Side-chain recognition between a minibinder and a Clostridium perfringens HAD hydrolase

The target is a protein of the haloacid dehalogenase (HAD) hydrolase family from Clostridium perfringens, and the sequence used here may represent only one of its domains. The site consists of a β-strand near its amino terminus, neighbouring strands with hydrophobic side chains, and several more polar loops.

Target sequence: NIIVLSTGRAKSYLNKEILDLGFDGFITSNGSYIEFRGEELLNNCIDNTLLEEIITFFEINNIEYIIECQEKSALSDLESETLQRLIELCSIPRDRLVNKGSLKGIKANKLVICLDNKEKYKMVTEKYGDMFNFMGFSKMLAYDM

Starting sequence of the 73-residue binder: EKVRVLVDDYRTGKKVMVNLDVTPKGVTVEAVEADPDDDVKVSATLLEDGSVLLHVEIDGNENTVFLLPFFFQ

Modelled complex:
């Protein structure tokens, strides 16, 4: 028998209880990372030029975000109460959190963003809705992209 | 080959376990294990390249899983 986990979370974010269930395969970060029996089969990252453009747009428009990589999550603001609530909801280990620094060479599998009003939601989805699938959280106004 | 896929819809906190039987002829969904209060729809398709496309909708939220042919080697 083969047992596989499919999740939106990064593999490195998974707690010991889940990892100890003996999965043969991990399909993580909404399918952008795939590993089977210790062999990495896929690590699909956002184009770095596009990522820089998106982050610039978010910062100009005061959109808070998390850049998810397989080892670390880079936050727009480590002190943000909203992002801290999102981190708790996602159960991201605290030792995996860093401030956003240089985006050069970053291997980002996805973004998690806070769109806390209709105006921000419309603005972001009009600009990037053809390129990304926005998947909302049930307990707060935040989205995977 | 017998495959169990745990589908973690972490944004909603819901999980579904899907039991599949994958053969060269096709794929069968043998069981779906879910919270009885959740509205779950499952389909699986064996693609020409040997991968399996698994769709799991949990209370209207779509989860798409590609199982690569390497998994069945």
């Amino acid at each position: 028998n083969i047992i596989v986990l499919s999740t939106g979370r990064a593999k490195s974010y998974l707690n010991k209880e889940i990892l100890d269930l003996g999965f043969d395969g991990f399909i993580t970060s909404n399918g952008s990372y795939i590993e089977f029996r210790g062999e990495e089969l896929l690590n699909n990252c956002i184009d770095n030029t596009l990522l820089e453009e998106i982050i610039t747009f978010f910062e100009i428009n005061n959109i808070e975000y998390i850049i998810e990589c397989q080892e670390k999550s880079a936050l727009s603001d480590l002190e943000s109460e909203t992002l801290q609530r999102l981190i708790e909801l996602c159960s991201i280990p605290r030792d995996r959190l860093v401030n956003k620094g240089s985006l050069k060479g970053i291997k980002a599998n996805k973004l998690v963003i806070c769109l806390d009003n209709k105006e921000k939601y419309k603005m972001v989805t009009e600009k990037y809705g053809d390129m990304f699938n926005f998947m909302g959280f049930s307990k707060m106004l935040a989205y995977d992209m | 080959e017998k495959v169990r896929v745990l589908v973690d819809d972490y944004r909603t906190g819901k999980k579904v376990m899907v039991n599949l039987d994958v053969t060269p002829k096709g794929v069968t969904v043998e069981a779906v294990e879910a919270d009885p209060d959740d509205d779950v729809k499952v389909s699986a398709t064996l693609l020409e390249d040997g991968s399996v496309l698994l769709h799991v909708e949990i209370d209207g939220n779509e989860n798409t899983v590609f199982l690569l042919p390497f998994f069945f080697q």

The binder's first strand pairs with the target's strand from Ile2 to Ser6. The binder loop that follows reaches toward the target's Arg9, Phe137 and Asp144, while the binder's last strand and tail lie near the target's Ile27, Ile34, Phe36 and Leu41. All structures and binding outcomes described here are computed, not measured. Each mutant is made from the best design so far and compared with it, and mutations always refer to binder positions.

The first mutant, V3E/V5Y, alters the binder's pairing strand, where Val3 packs against the target's Ile2 and Val5 grazes its Val4 and Ser6. Following these mutations, the complex shows severely impaired predicted binding. No reliable pose emerges, so the new contacts cannot be described. Replacing small, strand-favouring valines with a charge and a bulky ring may disturb the pairing. The starting design is retained.

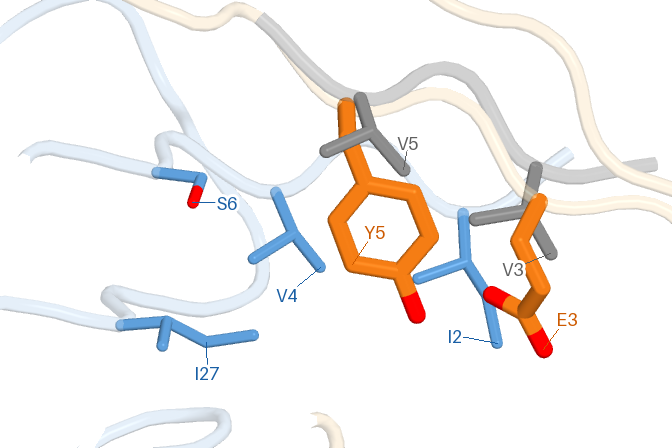
V3E and V5Y near the target's Ile2, Val4, Ser6 and Ile27, with old side chains in gray, new ones in orange and target residues in blue. In every panel, a dashed line is a polar contact in that particular model; the text counts only contacts that most of the models share.

E1L/D8Y changes both ends of that strand. The binder's Glu1 rests on the target's Ile2, and its Asp8 hydrogen-bonds to the target's Thr7 and the backbone of Ser6. For predicted binding, the pair is highly detrimental. Leu1 keeps its contact and Tyr8 keeps the backbone bond, but the hydrogen bond to Thr7 disappears. The binder's Tyr10 also loses touch with the target's Phe137 and Asp144, suggesting that the aspartate helps position the adjoining loop.

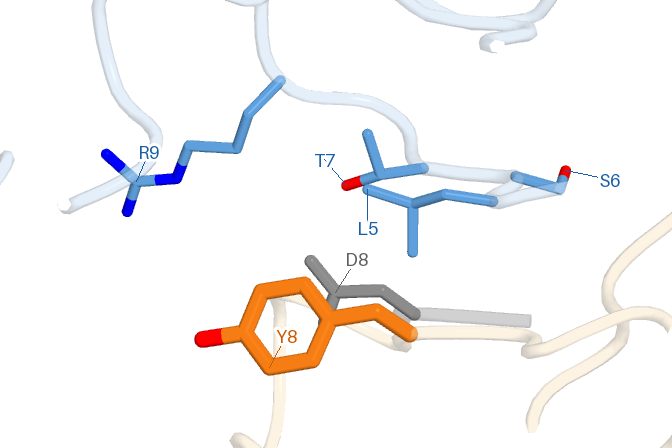
D8Y beside the target's Leu5, Ser6, Thr7 and Arg9.

In T12I/F71M, the binder's Thr12 lies against the target's Ser138, and its Phe71 covers the target's Val4, Ile27, Ile34, Phe36 and Leu41. The change seems to help, according to the model. Ile12 still meets Ser138, while Met71 packs only on Phe36, and the binder's Arg4 gains contact with the target's Ile3. These contacts do not readily explain the gain, and neither mutation can be credited alone. Both are carried forward in the best design so far.

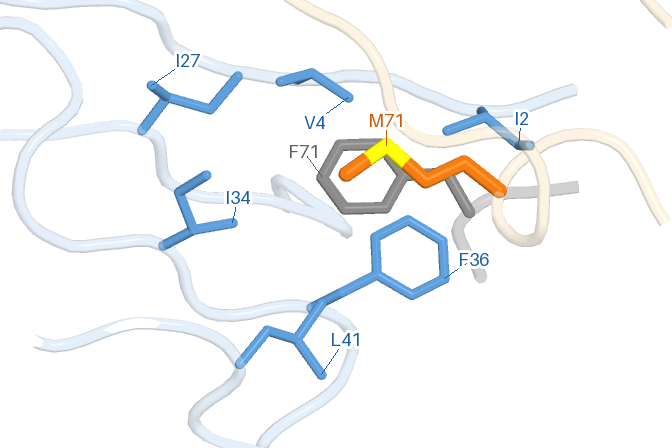
F71M among the target's Val4, Ile27, Ile34, Phe36 and Leu41.

V7Y/R11Q replaces the binder's Val7, which only brushes the target's Ser6, and Arg11, which packs on the target's Met135 and Phe137 and forms a salt bridge with Asp144. The pair seems to diminish predicted affinity sharply. Tyr7 remains marginal. Gln11 keeps the backbone bonds to the target's Ser138 but leaves Met135 and offers Asp144 only a hydrogen bond. A shorter, neutral side chain probably serves this acidic spot less well.

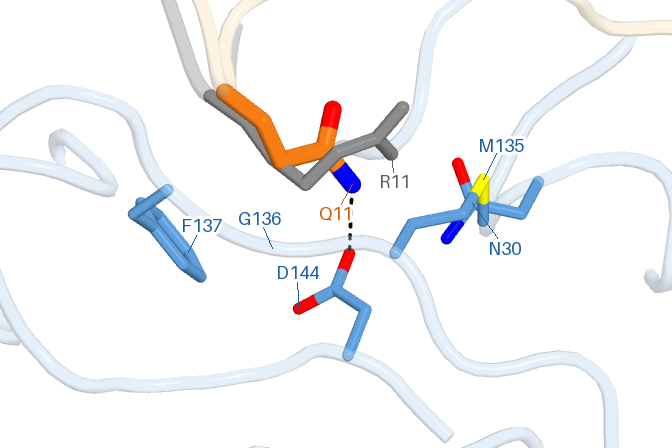
R11Q with the target's Asn30, Met135, Phe137 and Asp144.

K2S/Y10M involves the binder's Lys2, bonded through its backbone to the target's Ile2, and Tyr10, which packs on the target's Gly8, Arg9, Cys90 and Phe137 and hydrogen-bonds to Lys110 and Asp144. With this mutant, modelled binding drops steeply. Ser2 preserves the backbone bond. Met10 finds some packing, including on the target's Tyr13, but makes neither hydrogen bond, and the binder's Arg11 loses its salt bridge. The two loop residues appear to depend on each other.

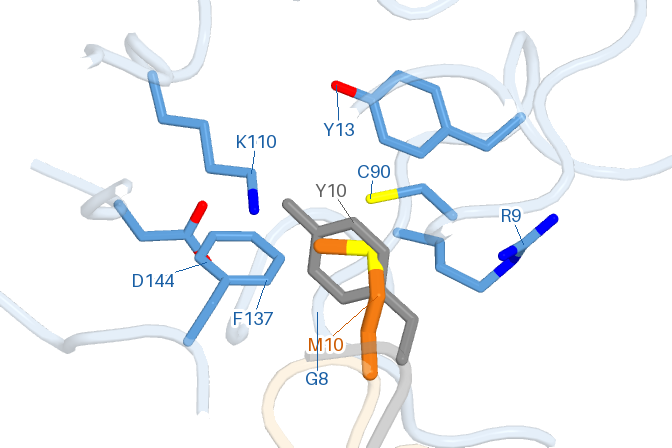
Y10M near the target's Arg9, Tyr13, Cys90, Lys110 and Asp144.

V7L/Y10F enlarges the binder's Val7, at the fringe of the target's Ser6, and removes the hydroxyl with which Tyr10 reaches the target's Lys110 and Asp144. If the binder undergoes these mutations, the complex is expected to form far less readily. Leu7 adds no packing. Phe10 retains most of the ring contacts but no hydrogen bonds, and the binder's Asp8 loses a salt bridge that it makes with the target's Arg9 in the best design so far. The missing hydroxyl is the likeliest cause.

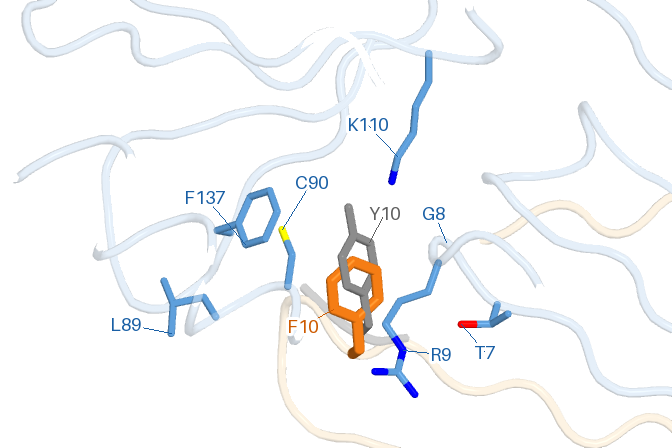
Y10F among the target's Gly8, Arg9, Cys90, Lys110 and Phe137.

In R4Q/L67K, the binder's Arg4 pairs with the backbone of the target's Ile2 and Val4 and leans on Ile3, while its Leu67 skims the target's Val4 and Ile27. Following these mutations, the complex shows impaired predicted binding. Gln4 maintains the pairing but leaves Ile3. Lys67 lies just within reach of the target's Ile34, and the binder's Phe70 comes away from the target's Phe36 and Leu41. A charge beside this hydrophobic surface may be unwelcome.

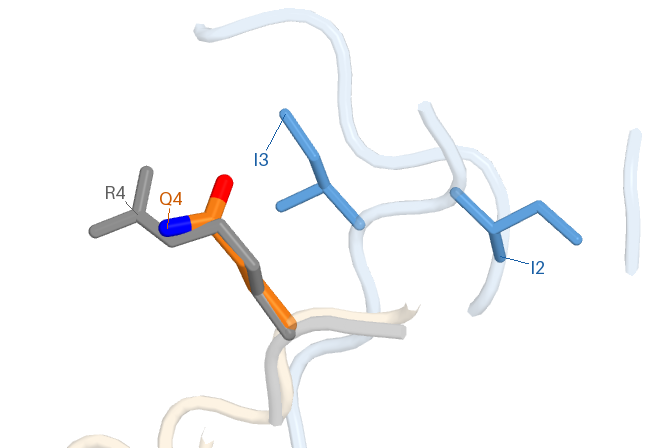
R4Q beside the target's Ile2 and Ile3.

R4Y/L68I again replaces the binder's Arg4 over the target's Ile3, together with Leu68, which lightly touches the target's Leu41. For predicted binding, the pair is essentially neutral. Tyr4 keeps the backbone bonds and packs on the target's Asn1 and Ile3, and Ile68 settles against Leu41. Position 4 apparently needs no positive charge, but the added packing brings no clear gain, and neither mutation is kept.

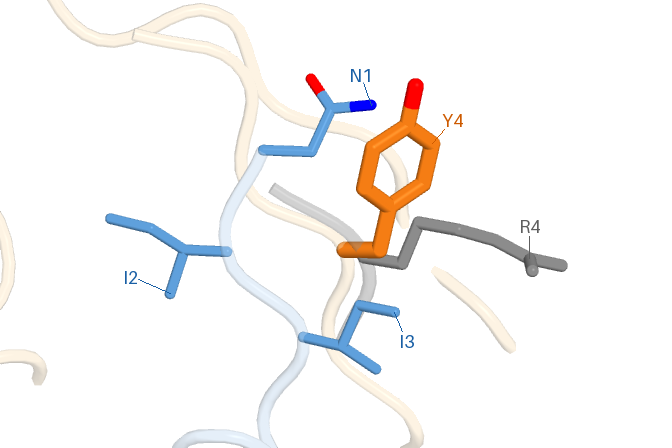
R4Y alongside the target's Asn1, Ile2 and Ile3.

Y10W/F70Y changes two aromatic residues of the binder: Tyr10, bonded to the target's Lys110 and Asp144, and Phe70, resting on the target's Phe36 and Leu41. The change seems to hurt modelled binding. Tyr70 adds a hydrogen bond to the target's Glu39, but Trp10 packs only on the target's Arg9 and Cys90 and loses the tyrosine's hydrogen bonds. The larger indole probably cannot reproduce the placement of the phenol.

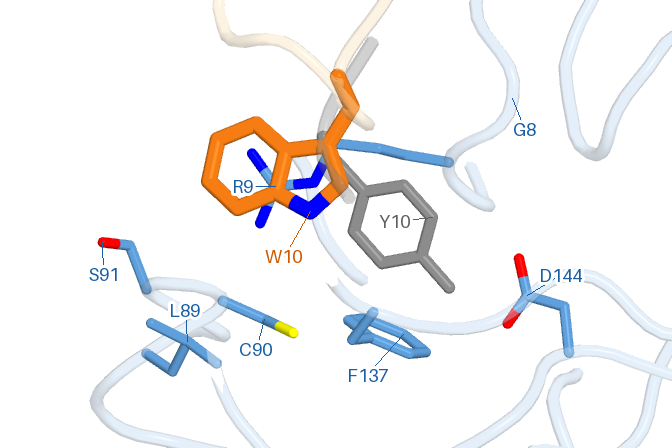
Y10W near the target's Arg9, Cys90, Phe137 and Asp144.

F66L/F70A shrinks the binder's Phe66, which grazes the target's Ile27, and Phe70, which packs on the target's Phe36 and Leu41. The pair seems to enhance predicted affinity. Leu66 and Ala70 touch the target only lightly, while the binder's Met71 now also packs on Ile27. Removing bulk may let the tail settle better, although the contribution of each mutation is unknown. Both join T12I/F71M in the best design so far.

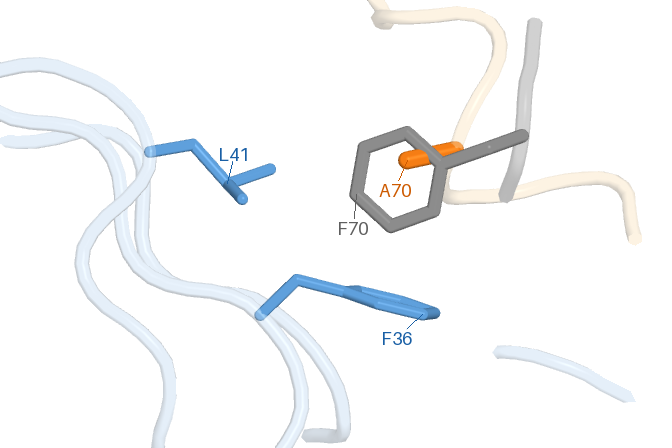
F70A opposite the target's Phe36 and Leu41.

E1R/Y10E reverses the charge of the binder's Glu1, on the target's Ile2, and puts an acid in place of Tyr10, between the target's Lys110 and Asp144. With this mutant, modelled binding falls heavily. Glu10 hydrogen-bonds to the backbone of the target's Gly8 but gives up Cys90, Phe137 and Lys110 and sits close to the negative Asp144. Arg1 likewise approaches the target's positive Arg37. Repulsion at both places plausibly compounds the loss of the ring.

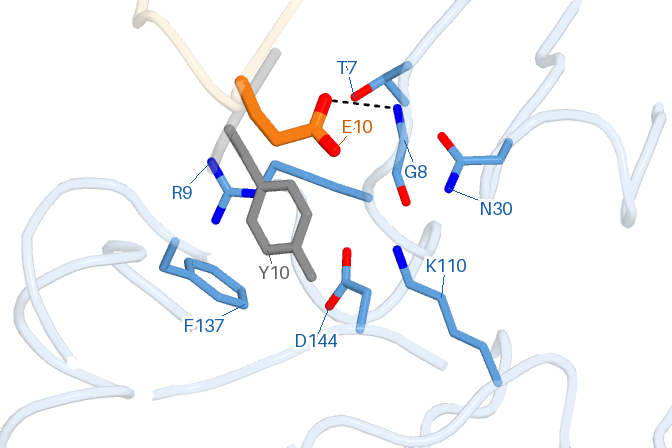
Y10E with the target's Gly8, Arg9, Lys110 and Asp144.

L66I/A70D alters two marginal contacts, the binder's Leu66 near the target's Ile27 and Ile34 and its Ala70 near the target's Phe36 and Leu41. If the binder undergoes these mutations, the complex is expected to form less readily. Ile66 touches the same residues just as lightly, and Asp70 packs on Leu41. Pressing a short carboxylate against a hydrocarbon may be costly, though the branching of Ile66 could also matter.

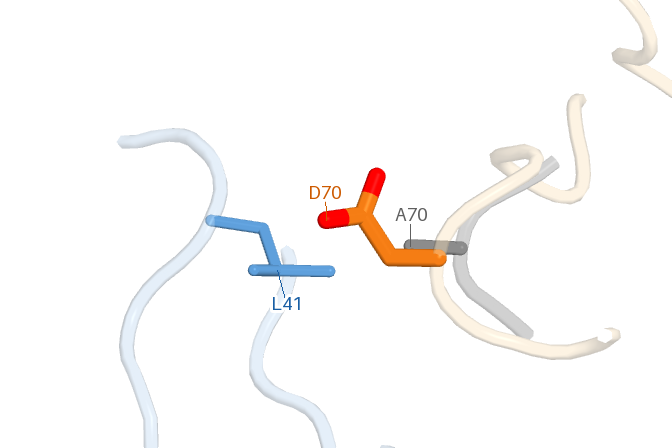
A70D against the target's Leu41.

E1Q/A70E removes the charge of the binder's Glu1, on the target's Ile2, and places one at Ala70, on the edge of the target's Phe36 and Leu41. Following these mutations, the complex shows roughly unchanged predicted binding, and they are not kept. Gln1 and Glu70 both make only glancing contact. Negative charge thus seems tolerable at position 70, perhaps because the longer glutamate can hold it clear of the surface.

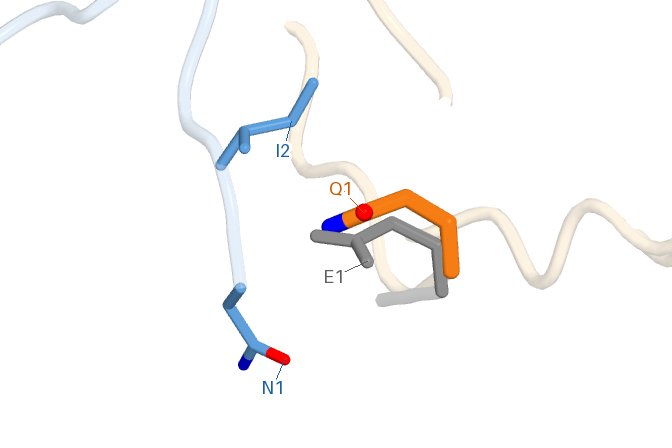
E1Q near the target's Asn1 and Ile2.

E1Q/A70G repeats the mutation over the target's Ile2 and removes the methyl group with which the binder's Ala70 brushes the target's Phe36 and Leu41. For predicted binding, this pair is also about neutral. Gln1 packs on Ile2, and Gly70 stays just in reach of Phe36. Neither the terminal charge nor a side chain at position 70 appears necessary. The best design so far stands.

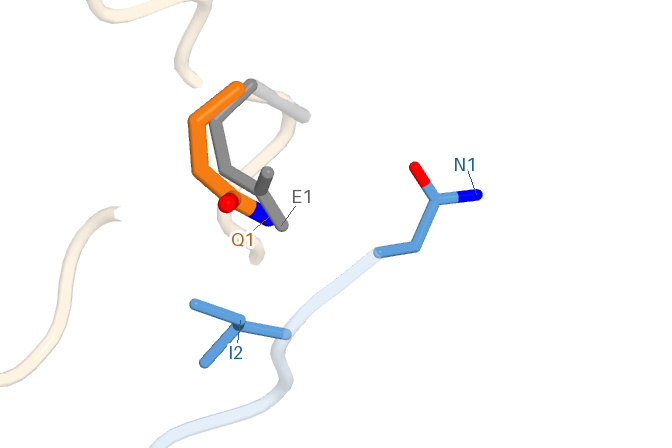
E1Q beside the target's Asn1 and Ile2, in the mutant that also carries A70G.

D8W/V65L replaces the binder's Asp8, which hydrogen-bonds to the target's Thr7 and forms a salt bridge with Arg9, and Val65, which packs on the target's Ser6. The change seems to hurt predicted binding badly. Trp8 keeps its backbone bond but trades both polar side-chain interactions for contact with the target's Ile18, while Leu65 shifts to the target's Ile27. As with tyrosine, a large ring seems a poor substitute for the aspartate.

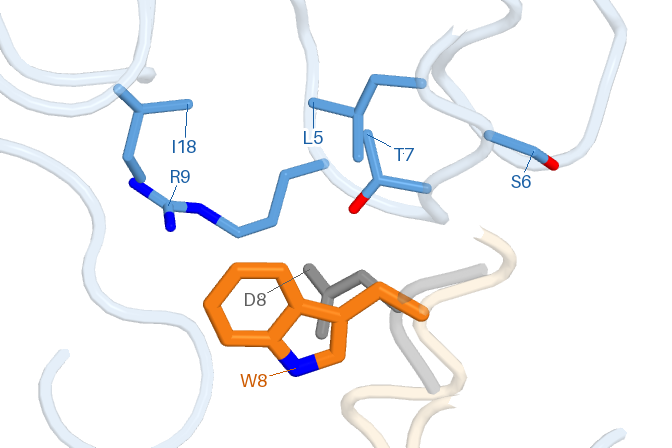
D8W near the target's Ser6, Thr7, Arg9 and Ile18.

K2R/R11K exchanges basic residues. The binder's Lys2 pairs with the backbone of the target's Ile2, and its Arg11 spans the target's Asn30, Met135 to Ser138, and Asp144. The exchange seems to diminish predicted affinity greatly. Arg2 keeps the backbone bond. Lys11 retains the salt bridge but loses the hydrogen bond to Asn30 and the packing on Gly136, and the binder's Tyr10 no longer packs on Asp144. Charge alone is apparently insufficient, and the flat guanidinium, with its several donors, probably matters.

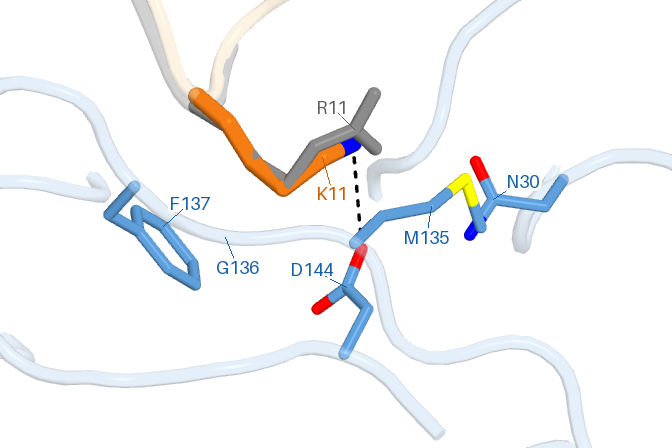
R11K with the target's Asn30, Gly136, Phe137 and Asp144.

Y10F/A70L removes the hydroxyl linking the binder's Tyr10 to the target's Lys110 and Asp144, and enlarges Ala70 beside the target's Phe36 and Leu41. With this mutant, modelled binding drops sharply. Leu70 packs on Leu41, but Phe10 again lacks the hydrogen bonds, and the binder's Arg11 loses its salt bridge to Asp144. A large loss with two different partner mutations strengthens the case for the hydroxyl.

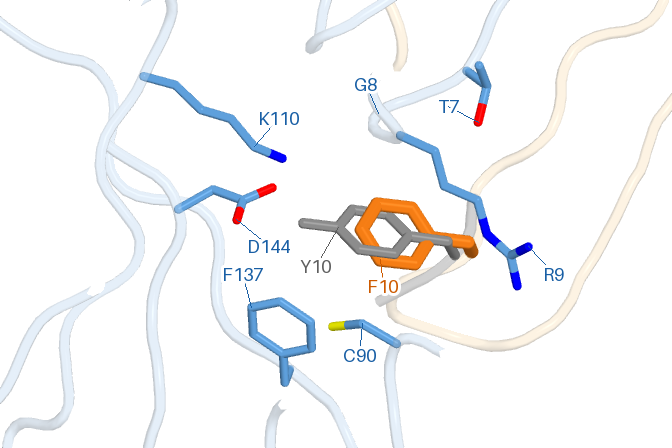
Y10F near the target's Arg9, Lys110, Phe137 and Asp144.

E1K/M71R puts positive charges at the binder's Glu1, on the target's Ile2, and Met71, on the target's Ile27 and Phe36. If the binder undergoes these mutations, the complex is expected to form less readily. Lys1 holds its contact. Arg71 keeps Phe36 but loses Ile27, and the binder's Leu68 parts from the target's Ile34. The hydrophobic patch probably suits methionine better than a charged group, although Lys1 may share the blame.

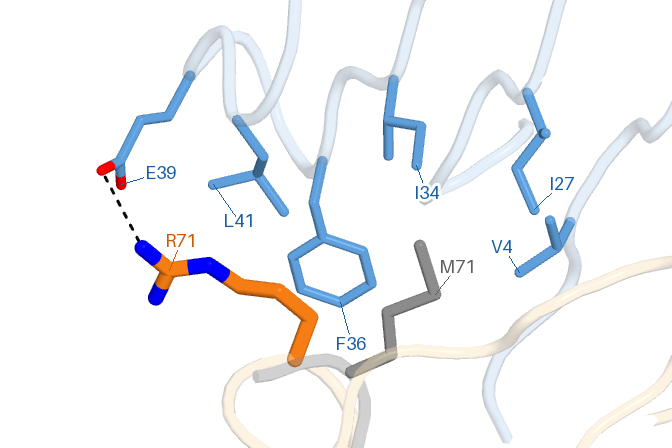
M71R among the target's Ile27, Ile34, Phe36 and Leu41.

The best design overall carries T12I/F66L/F70A/F71M. It is predicted to bind better than the starting design, and its interface is modelled with confidence.

Final binder sequence: EKVRVLVDDYRIGKKVMVNLDVTPKGVTVEAVEADPDDDVKVSATLLEDGSVLLHVEIDGNENTVLLLPAMFQ

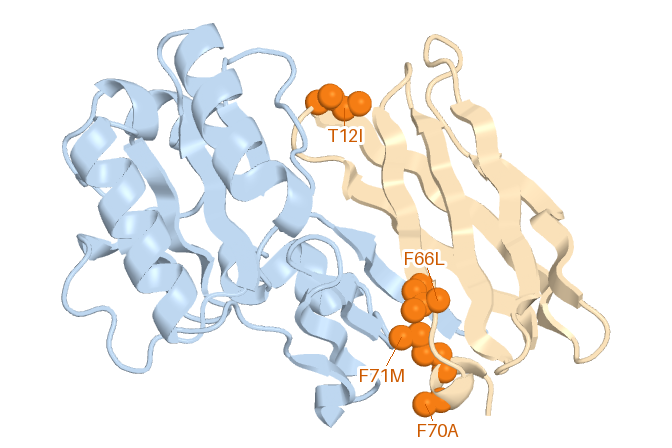
The final complex, with the target in pale blue, the binder in pale orange and the side chains that differ from the start as orange spheres.

The predictions favor a binder that pairs its first strand with the target's Ile2 to Ser6, keeping the valines at binder positions 3 and 5 and Leu6 against the target's Leu5 and Phe23. Because mutations come in pairs, individual preferences are inferences, but the clearest concern three binder residues. Position 8 favors aspartate, facing the target's Thr7 and Arg9. Position 10 favors tyrosine, with a ring for packing and a hydroxyl for the target's Lys110 and Asp144. Position 11 favors arginine, reaching the target's Asn30 and Asp144. Even phenylalanine at 10 or lysine at 11 accompanies a large predicted loss.

Elsewhere the predictions allow more freedom. Binder position 1 accepts glutamine, position 4 accepts tyrosine, and isoleucine serves at 12. Over the target's Ile27, Ile34, Phe36 and Leu41, they favor moderate hydrophobic side chains at binder positions 66, 68 and 71, with little contact needed from 70. The features to avoid are large rings at 8, like charges near the target's Asp144 or Arg37, and charges pressed against the hydrophobic patch.